Redesigning a minibinder for Tribonema minus profilin

The surface this binder covers on Tribonema minus profilin is mostly helical, formed by the target's first and last helices and a few nearby loop and strand residues. The 81-residue binder lays an opening loop and two helices across it.

Target sequence: MSWDAYISTQLTASGVICQAAILGKADMQIYAQEGGFALYPSYQANVTKEDGTEGVETIDEVSEMLAFFTSGGTKMPKFGIRMNQVKYQLLKQAEGPLLYLKCSTGGACVAATNALVIVGIYKGAGNEAQTMQVHCNATVEALADYLRQSGW

Starting binder: MAPPAPPDPEAPALYLYRKIAKYYRKFARRHDIPDDSLRFILKILEKQPSGYDDPEMKELIREIREALEARERARRRRRRR

Computed backbone of the complex, before any changes:
């Protein structure tokens, strides 16, 4: 049985979550994805440094997310949480860790289980964005709960 | 190399639907919710998993449909010439 079927049936089927992934927590390897989700190990981005100036830094999304999840959610990525070259604002972090995220074009929910990291991403603005956020958060949380109870 | 997933990816469908529906029950009944949000919730809830039969969810779906119809009737009366 492949993880691809879990993505299509449980994460993207409604059409709300447009990018999704299931990753191994120990190595951040993508077991399955839809919508072109990726973690980029090396690219340059403009960032705001500690002194308030802008500069260019090399971003390693794989290493930063790996450190974050293997630390139990305590080692925060240096230049913010980034996935698929998109920077997210952390709205709230809950036990698990469980991340509620927003960006300028939508948002995301990321949940860790014992062995997995589950990602749901939506894109939307205006009146529908809040409903999409509720759906995305509920869906990712529910799949994470199910997979934890299944021994993942 | 990914380890094998648990069998039967449809097995969580009733569990997940029930969890999602609980969040939506409270959200959908808010007085200030826009029509497009109600239509979106309705679309999600109407995709019930095979074999799911929950009278409370069927009643919620009916309530949302009726609310949308009532809002449309009120808008038509205000726009009539």
């Amino acid at each position: 049985m492949s993880w691809d079927a879990y993505i299509s049936t449980q994460l993207t089927a409604s059409g709300v979550i447009c990018q999704a992934a299931i990753l191994g927590k120990a190595d951040m390897q993508i077991y399955a994805q839809e919508g072109g989700f990726a973690l980029y190990p090396s690219y340059q981005a403009n960032v705001t440094k500690e002194d308030g100036t802008e500069g260019v830094e090399t971003i390693d999304e794989v290493s930063e997310m790996l450190a974050f999840f293997t630390s139990g959610g305590t080692k925060m990525p240096k230049f913010g949480i980034r996935m698929n070259q998109v920077k997210y604002q952390l709205l709230k972090q809950a036990e698990g860790p469980l991340l509620y995220l927003k960006c300028s074009t939508g948002g995301a929910c990321v949940a860790a289980t014992n062995a997995l990291v589950i990602v749901g991403i939506y894109k939307g603005a205006g009146n529908e964005a809040q409903t999409m956020q509720v759906h995305c958060n509920a869906t990712v949380e529910a799949l994470a709960d199910y997979l934890r109870q299944s021994g993942w | 190399m990914a380890p094998p997933a648990p069998p039967d990816p449809e097995a969580p469908a009733l569990y997940l639907y029930r969890k999602i529906a609980k969040y939506y029950r409270k959200f959908a009944r808010r007085h200030d919710i826009p029509d497009d949000s109600l239509r979106f919730i309705l679309k999600i809830l109407e995709k019930q998993p095979s074999g799911y039969d929950d009278p409370e969810m069927k009643e919620l779906i009916r309530e949302i449909r009726e609310a949308l119809e009532a809002r449309e009737r009120a808008r038509r009366r205000r726009r009539r010439r």

All structures and binding effects here are computed predictions, not measurements. Each variant mutates the best design so far and is compared with it, and a mutation carries forward only when that best design is replaced.

Problem: Binder P12, in helix 1, nestles against target Y6, Q10 and Y146. After P12Y, does the binder bind more or less avidly?

Solution: Less avidly, the prediction says, and no reliable pose emerges. Tyrosine may be too large for a spot that suits proline's compact ring.

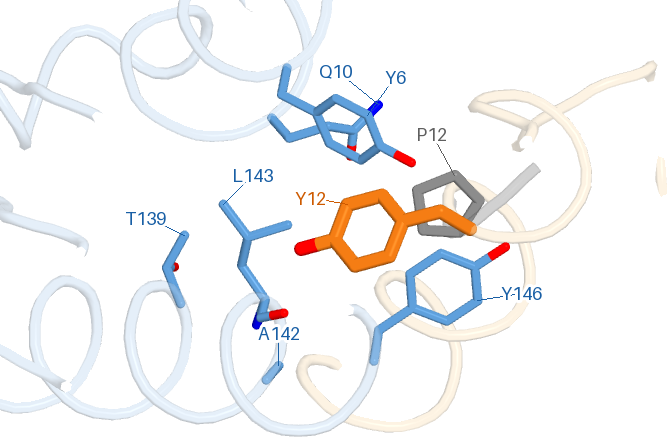
P12Y near target Y6, Q10 and Y146, with the old side chain gray, the new one orange and target residues blue. These views use one predicted model apiece and draw its polar contacts as dashes; a bond that most other predictions lack is treated as absent in the text.

Problem: Binder A2, in the opening loop, rests on target Y31. If we swap in A2G, does the binder hold on any differently?

Solution: Not really; predicted binding is about the same. Glycine only grazes Y31, suggesting that alanine's methyl group adds little.

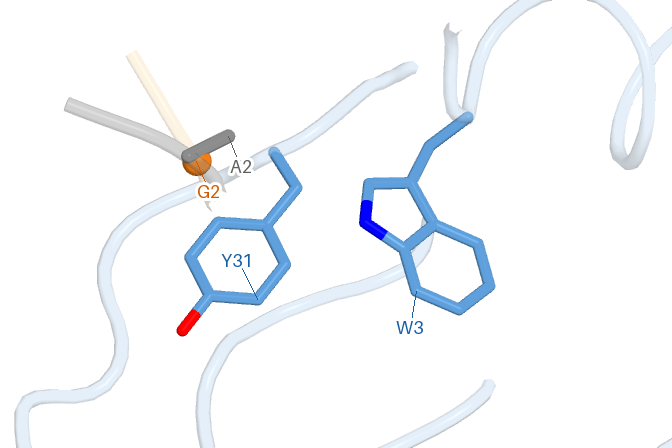
A2G beside target W3 and Y31.

Problem: Binder F40, in helix 2, lies against target V16 and T131. Is F40S a neutral change?

Solution: No, it is predicted to be detrimental, with no dependable pose. A small polar serine probably cannot replace the ring's hydrophobic cover.

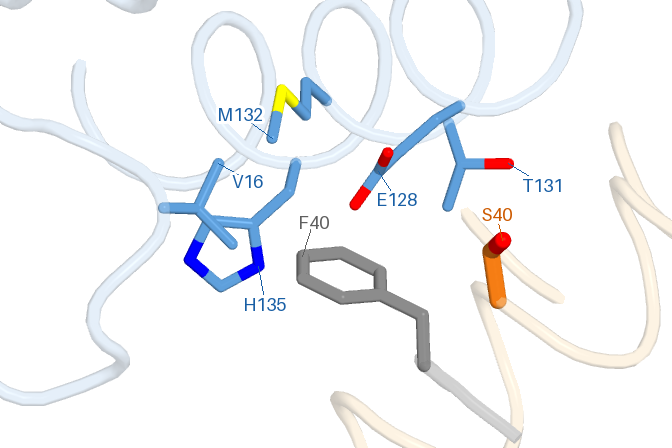
F40S among target V16, E128, T131, M132 and H135.

Problem: Binder D36, in helix 2, makes no lasting target contact. What is D36E likely to do to binding?

Solution: Likely nothing. The longer acid just brushes target N127, while binder F40 loses touch with target V16.

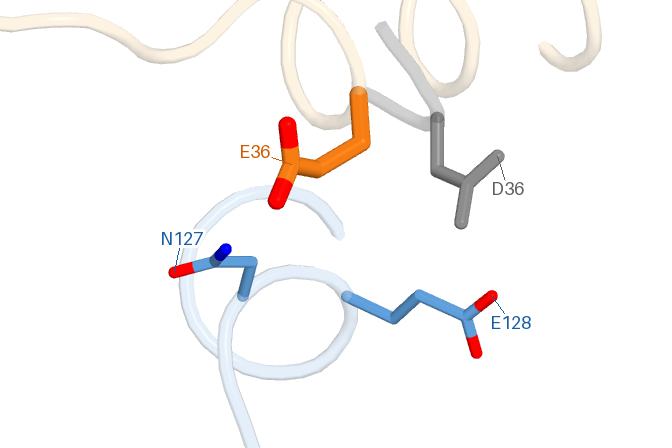
D36E near target N127 and E128.

Problem: True or false: D36N, which removes the charge from that same aspartate, would boost affinity.

Solution: False; predicted affinity goes down, and the pose becomes uncertain. Since glutamate is tolerated, the charge may matter, though the contacts do not show why.

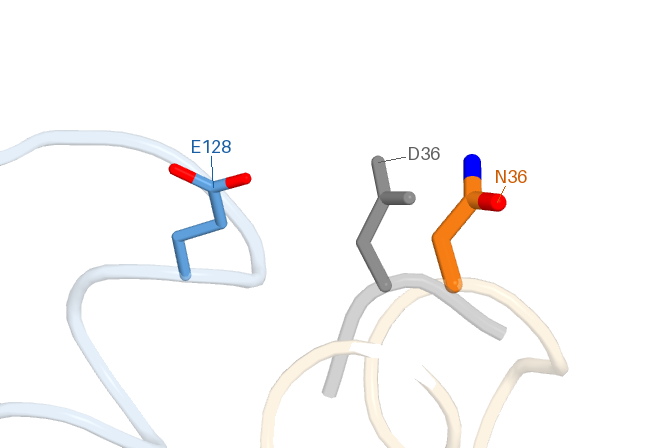
D36N near target E128.

Problem: Binder E10, early in helix 1, leans on target T9. Could E10Y give a tighter hold?

Solution: No, the model gives a looser hold and no trustworthy pose. A bulky ring may fit poorly here.

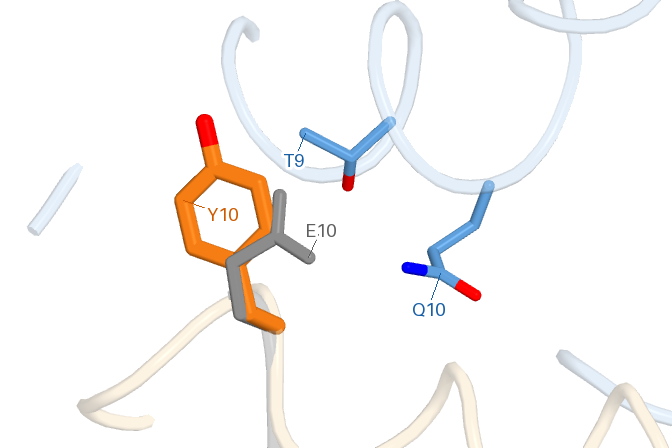
E10Y beside target T9 and Q10.

Problem: Binder P12 meets target Y6, Q10 and Y146, binder Y24 contacts target V134 and hydrogen-bonds to H135, and the binder's loop residue K47 skims target A13 and S14. After P12I/Y24H/K47R, is binding more or less avid?

Solution: Less avid, by prediction. With three mutations and no reliable pose, this variant cannot single out a cause.

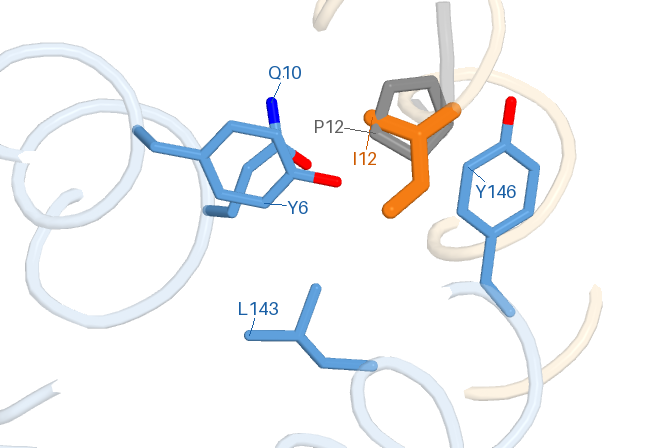
P12I among target Y6, Q10, L143 and Y146.

Problem: Binder A13, in helix 1, only grazes target Q10. Does swapping in A13E change the hold?

Solution: Not really, according to the model. Glutamate lightly touches target T9 and Q10, and binder P4 takes over contacts from its loop neighbours, apparently an even trade.

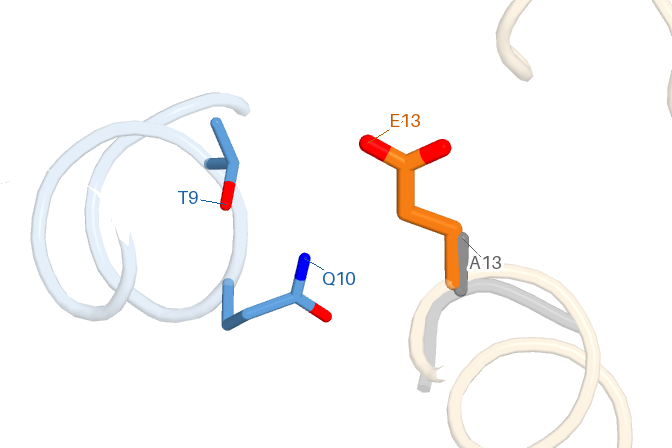
A13E beside target T9 and Q10.

Problem: In the binder's loop, P4 brushes target M1, W3 and W152. In helix 1, I20 sits on target A138 and T139, and Y24 on target V134 and H135. Is P4G/I20V/Y24H neutral?

Solution: No, it is predicted to be beneficial, and becomes the best design so far. All three positions keep their partners, including the hydrogen bond to H135. Binder D8 gains a backbone hydrogen bond to target Y6, and binder F40 reaches H135. Smaller side chains may let the helix settle, but no single mutation can take credit.

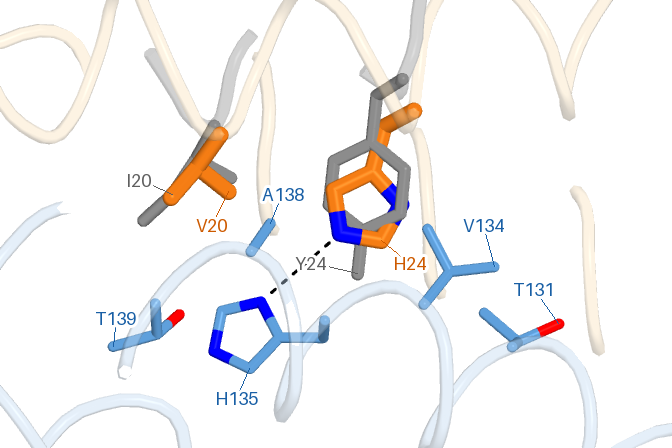
Y24H and I20V facing target T131, V134, H135, A138 and T139.

Problem: Binder P3 has a backbone hydrogen bond to target W3 and touches Y31 and W152. Binder P12 still meets target Y6, Q10 and Y146, and binder D36 now lies near the like-charged target E128. What is P3A/P12D/D36Y likely to do to binding?

Solution: Likely diminish it. On the binder, A3 merely skims target W152, D12 hydrogen-bonds to target Y146 but leaves Y6 and Q10, and Y36 meets target N127. Lost proline packing may outweigh the gains, though the effects cannot be separated.

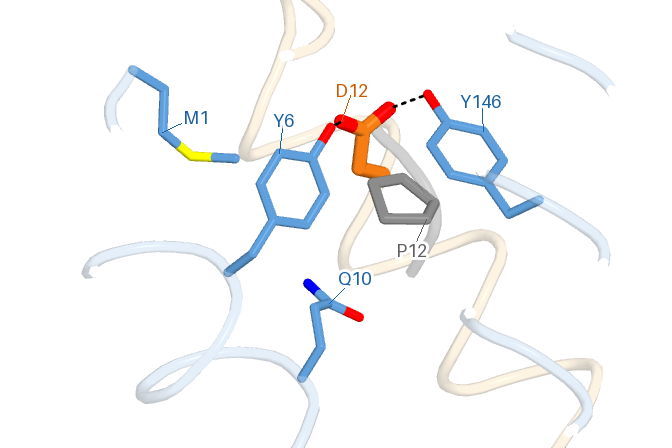
P12D near target M1, Y6, Q10 and Y146.

Problem: Binder Y23, in helix 1, rests on target A138. True or false: Y23A would boost affinity.

Solution: True, predicted affinity rises, and Y23A carries forward. Alanine hardly reaches target V134 and A138, but binder Y15 gains contact with target A142 and binder I41 with target T131, while binder F40 leaves target H135. Removing the ring may let the helices seat better.

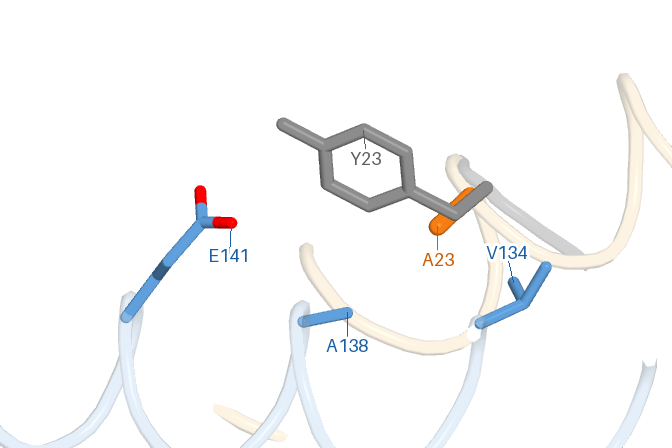
Y23A facing target V134, A138 and E141.

Problem: Binder E10 still leans on target T9. Could E10T tighten the hold?

Solution: No, the computed hold stays similar. Threonine just grazes target Q10, so the earlier trouble with tyrosine probably reflects bulk more than lost charge.

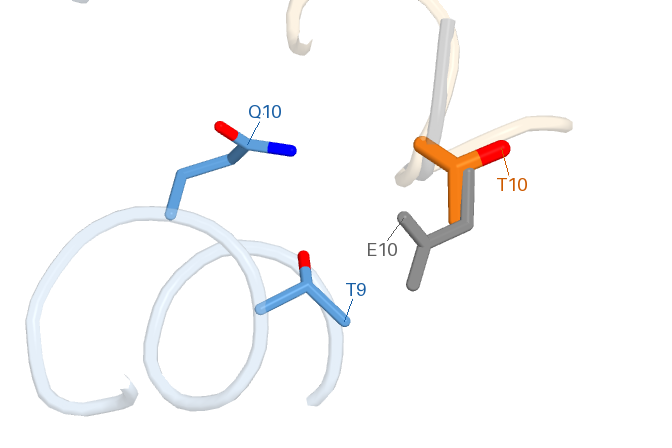
E10T beside target T9 and Q10.

Problem: Binder D8, in the opening loop, makes a backbone hydrogen bond to target Y6. After D8E, is binding more or less avid?

Solution: Less avid, the model suggests. Glutamate lies against target M1 instead. Binder P7 picks up the Y6 bond, but binder A5 and P9 lose backbone bonds to target M1 and T9. The longer side chain seems to unsettle the loop.

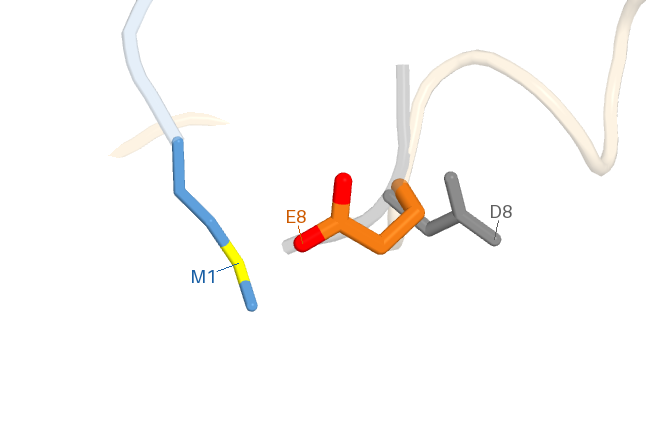
D8E beside target M1.

Problem: Binder S37, in helix 2, hydrogen-bonds to target T131 and the backbone of N127. With S37R, does the binder hold on any differently?

Solution: Yes, it is predicted to hold on better, and this is the new best design so far. Arginine bonds to target Q130 and T131, its reach and multiple donors plausibly suiting this polar patch. Meanwhile, binder P3 and A5 lose their backbone bonds, and binder M1 gains one to target Y31.

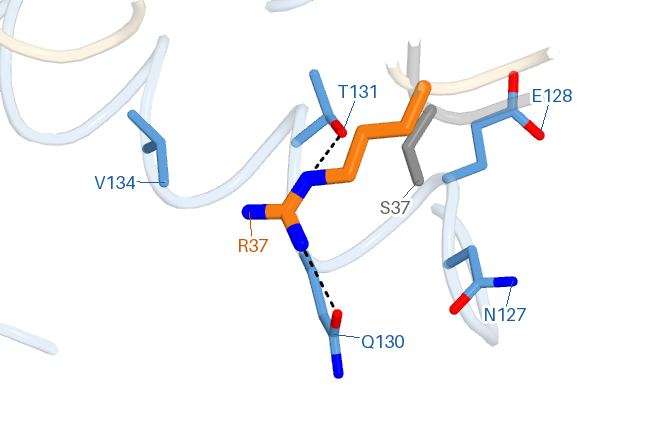
S37R among target N127, E128, Q130, T131 and V134.

Problem: Binder P12 remains against target Y6, Q10 and Y146. Is P12I, on its own, neutral?

Solution: No, it is computed to be detrimental. Isoleucine keeps Y6 and Y146 but loses Q10, and binder P9 and E10 each shed a contact. Proline's shape and rigidity seem to matter more than hydrophobicity alone.

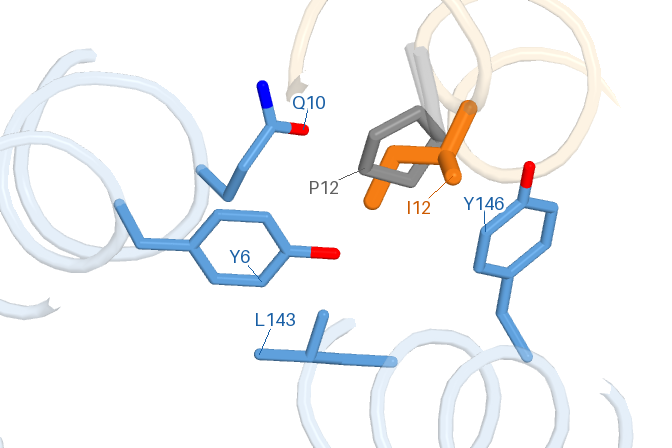
P12I among target Y6, Q10, L143 and Y146.

Problem: Binder Y15, in helix 1, covers target A142, D145 and Y146. What is Y15F likely to do to binding?

Solution: Likely nothing. Phenylalanine keeps those partners and also touches target Q149, so the ring appears to matter more than the hydroxyl.

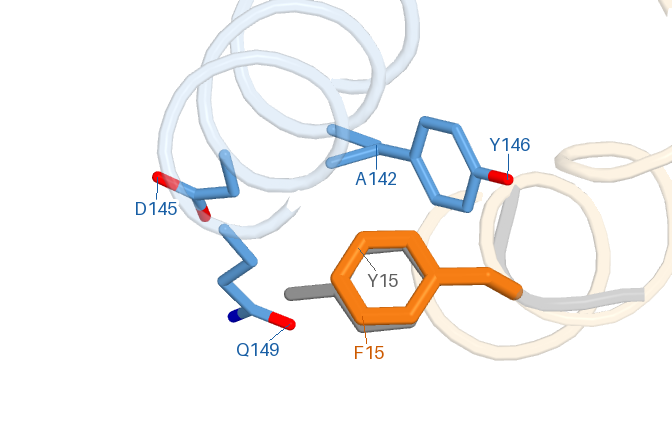
Y15F against target A142, D145, Y146 and Q149.

Problem: Binder A11, in helix 1, skims target Y146. True or false: A11R would boost affinity.

Solution: False; predicted affinity falls sharply. Arginine also only skims Y146, while binder M1, E10 and P34 lose contacts. The binder may shift to accommodate it, but the contacts do not explain so large a drop.

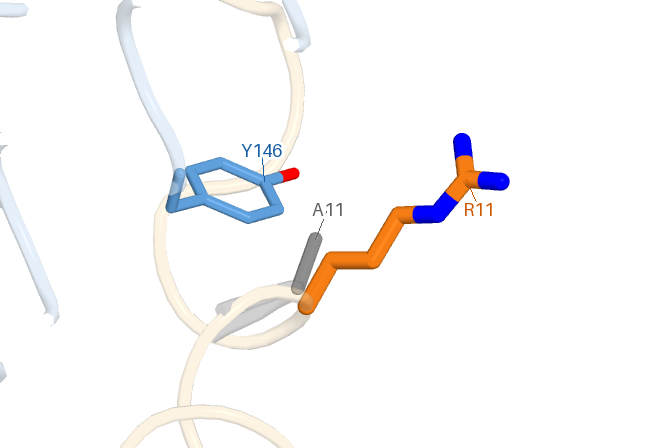
A11R beside target Y146.

Problem: Binder P9, just before helix 1, presses on target A5 and Y6 and has a backbone hydrogen bond to Q10. Could P9L give a tighter hold?

Solution: No, the modelled hold is far looser. Leucine makes no lasting contact, and binder E10 leaves target T9. Proline probably fixes the turn that presents this stretch to the target.

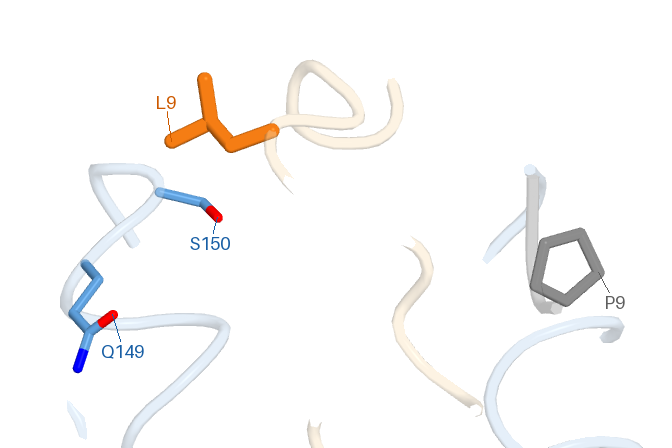
P9L near target Q149 and S150, with the old binder laid onto the new pose.

Problem: Binder G4, in the opening loop, lightly touches target W3 and W152. After G4I, is binding more or less avid?

Solution: More avid, by prediction, so G4I is kept. Isoleucine itself only brushes target M1, W3 and W152. However, binder P3 and A5 regain backbone bonds to target W3 and M1, while binder M1 loses its bond to target Y31. A branched residue may steady the loop better than flexible glycine.

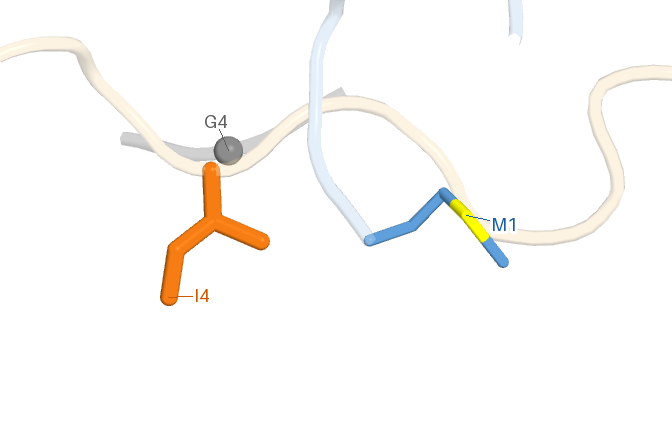
G4I beside target M1.

The best design overall differs from the start by P4I/I20V/Y23A/Y24H/S37R. It is predicted to bind far better, with a confidently modelled interface.

Final binder: MAPIAPPDPEAPALYLYRKVAKAHRKFARRHDIPDDRLRFILKILEKQPSGYDDPEMKELIREIREALEARERARRRRRRR

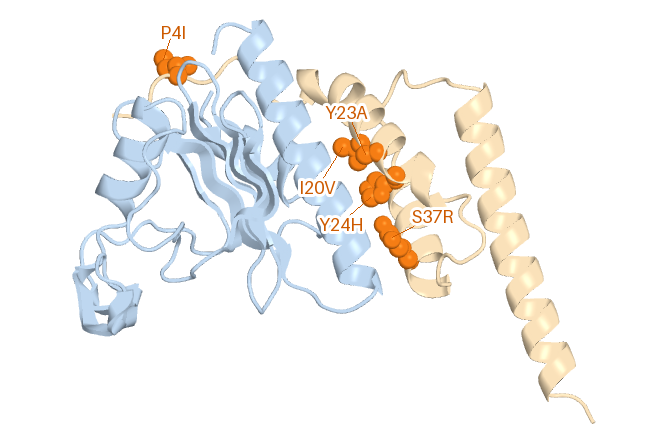
The whole final complex, with the target pale blue, the binder pale orange and side chains that differ from the start as orange spheres.

So what does this target want? The predictions favor a firmly shaped binder loop making backbone hydrogen bonds along the target's N-terminal stretch and covering target W3, Y6 and W152. They favor isoleucine over glycine at binder position 4, aspartate at 8, and proline at both 9 and 12.

Along the target's last helix, they favor an aromatic ring at binder position 15 and alanine at 23. Valine at 20 and histidine at 24 fit too, though they improved the prediction only as part of a group. Binder helix 2 does best with arginine at 37, bonding to target Q130 and T131, and hydrophobic phenylalanine at 40, over target V16, T131 and M132.

The predictions argue against replacing the binder's prolines at 9 and 12, lengthening D8, putting tyrosine at 10 or arginine at 11, turning D36 into asparagine, or shrinking F40 to serine.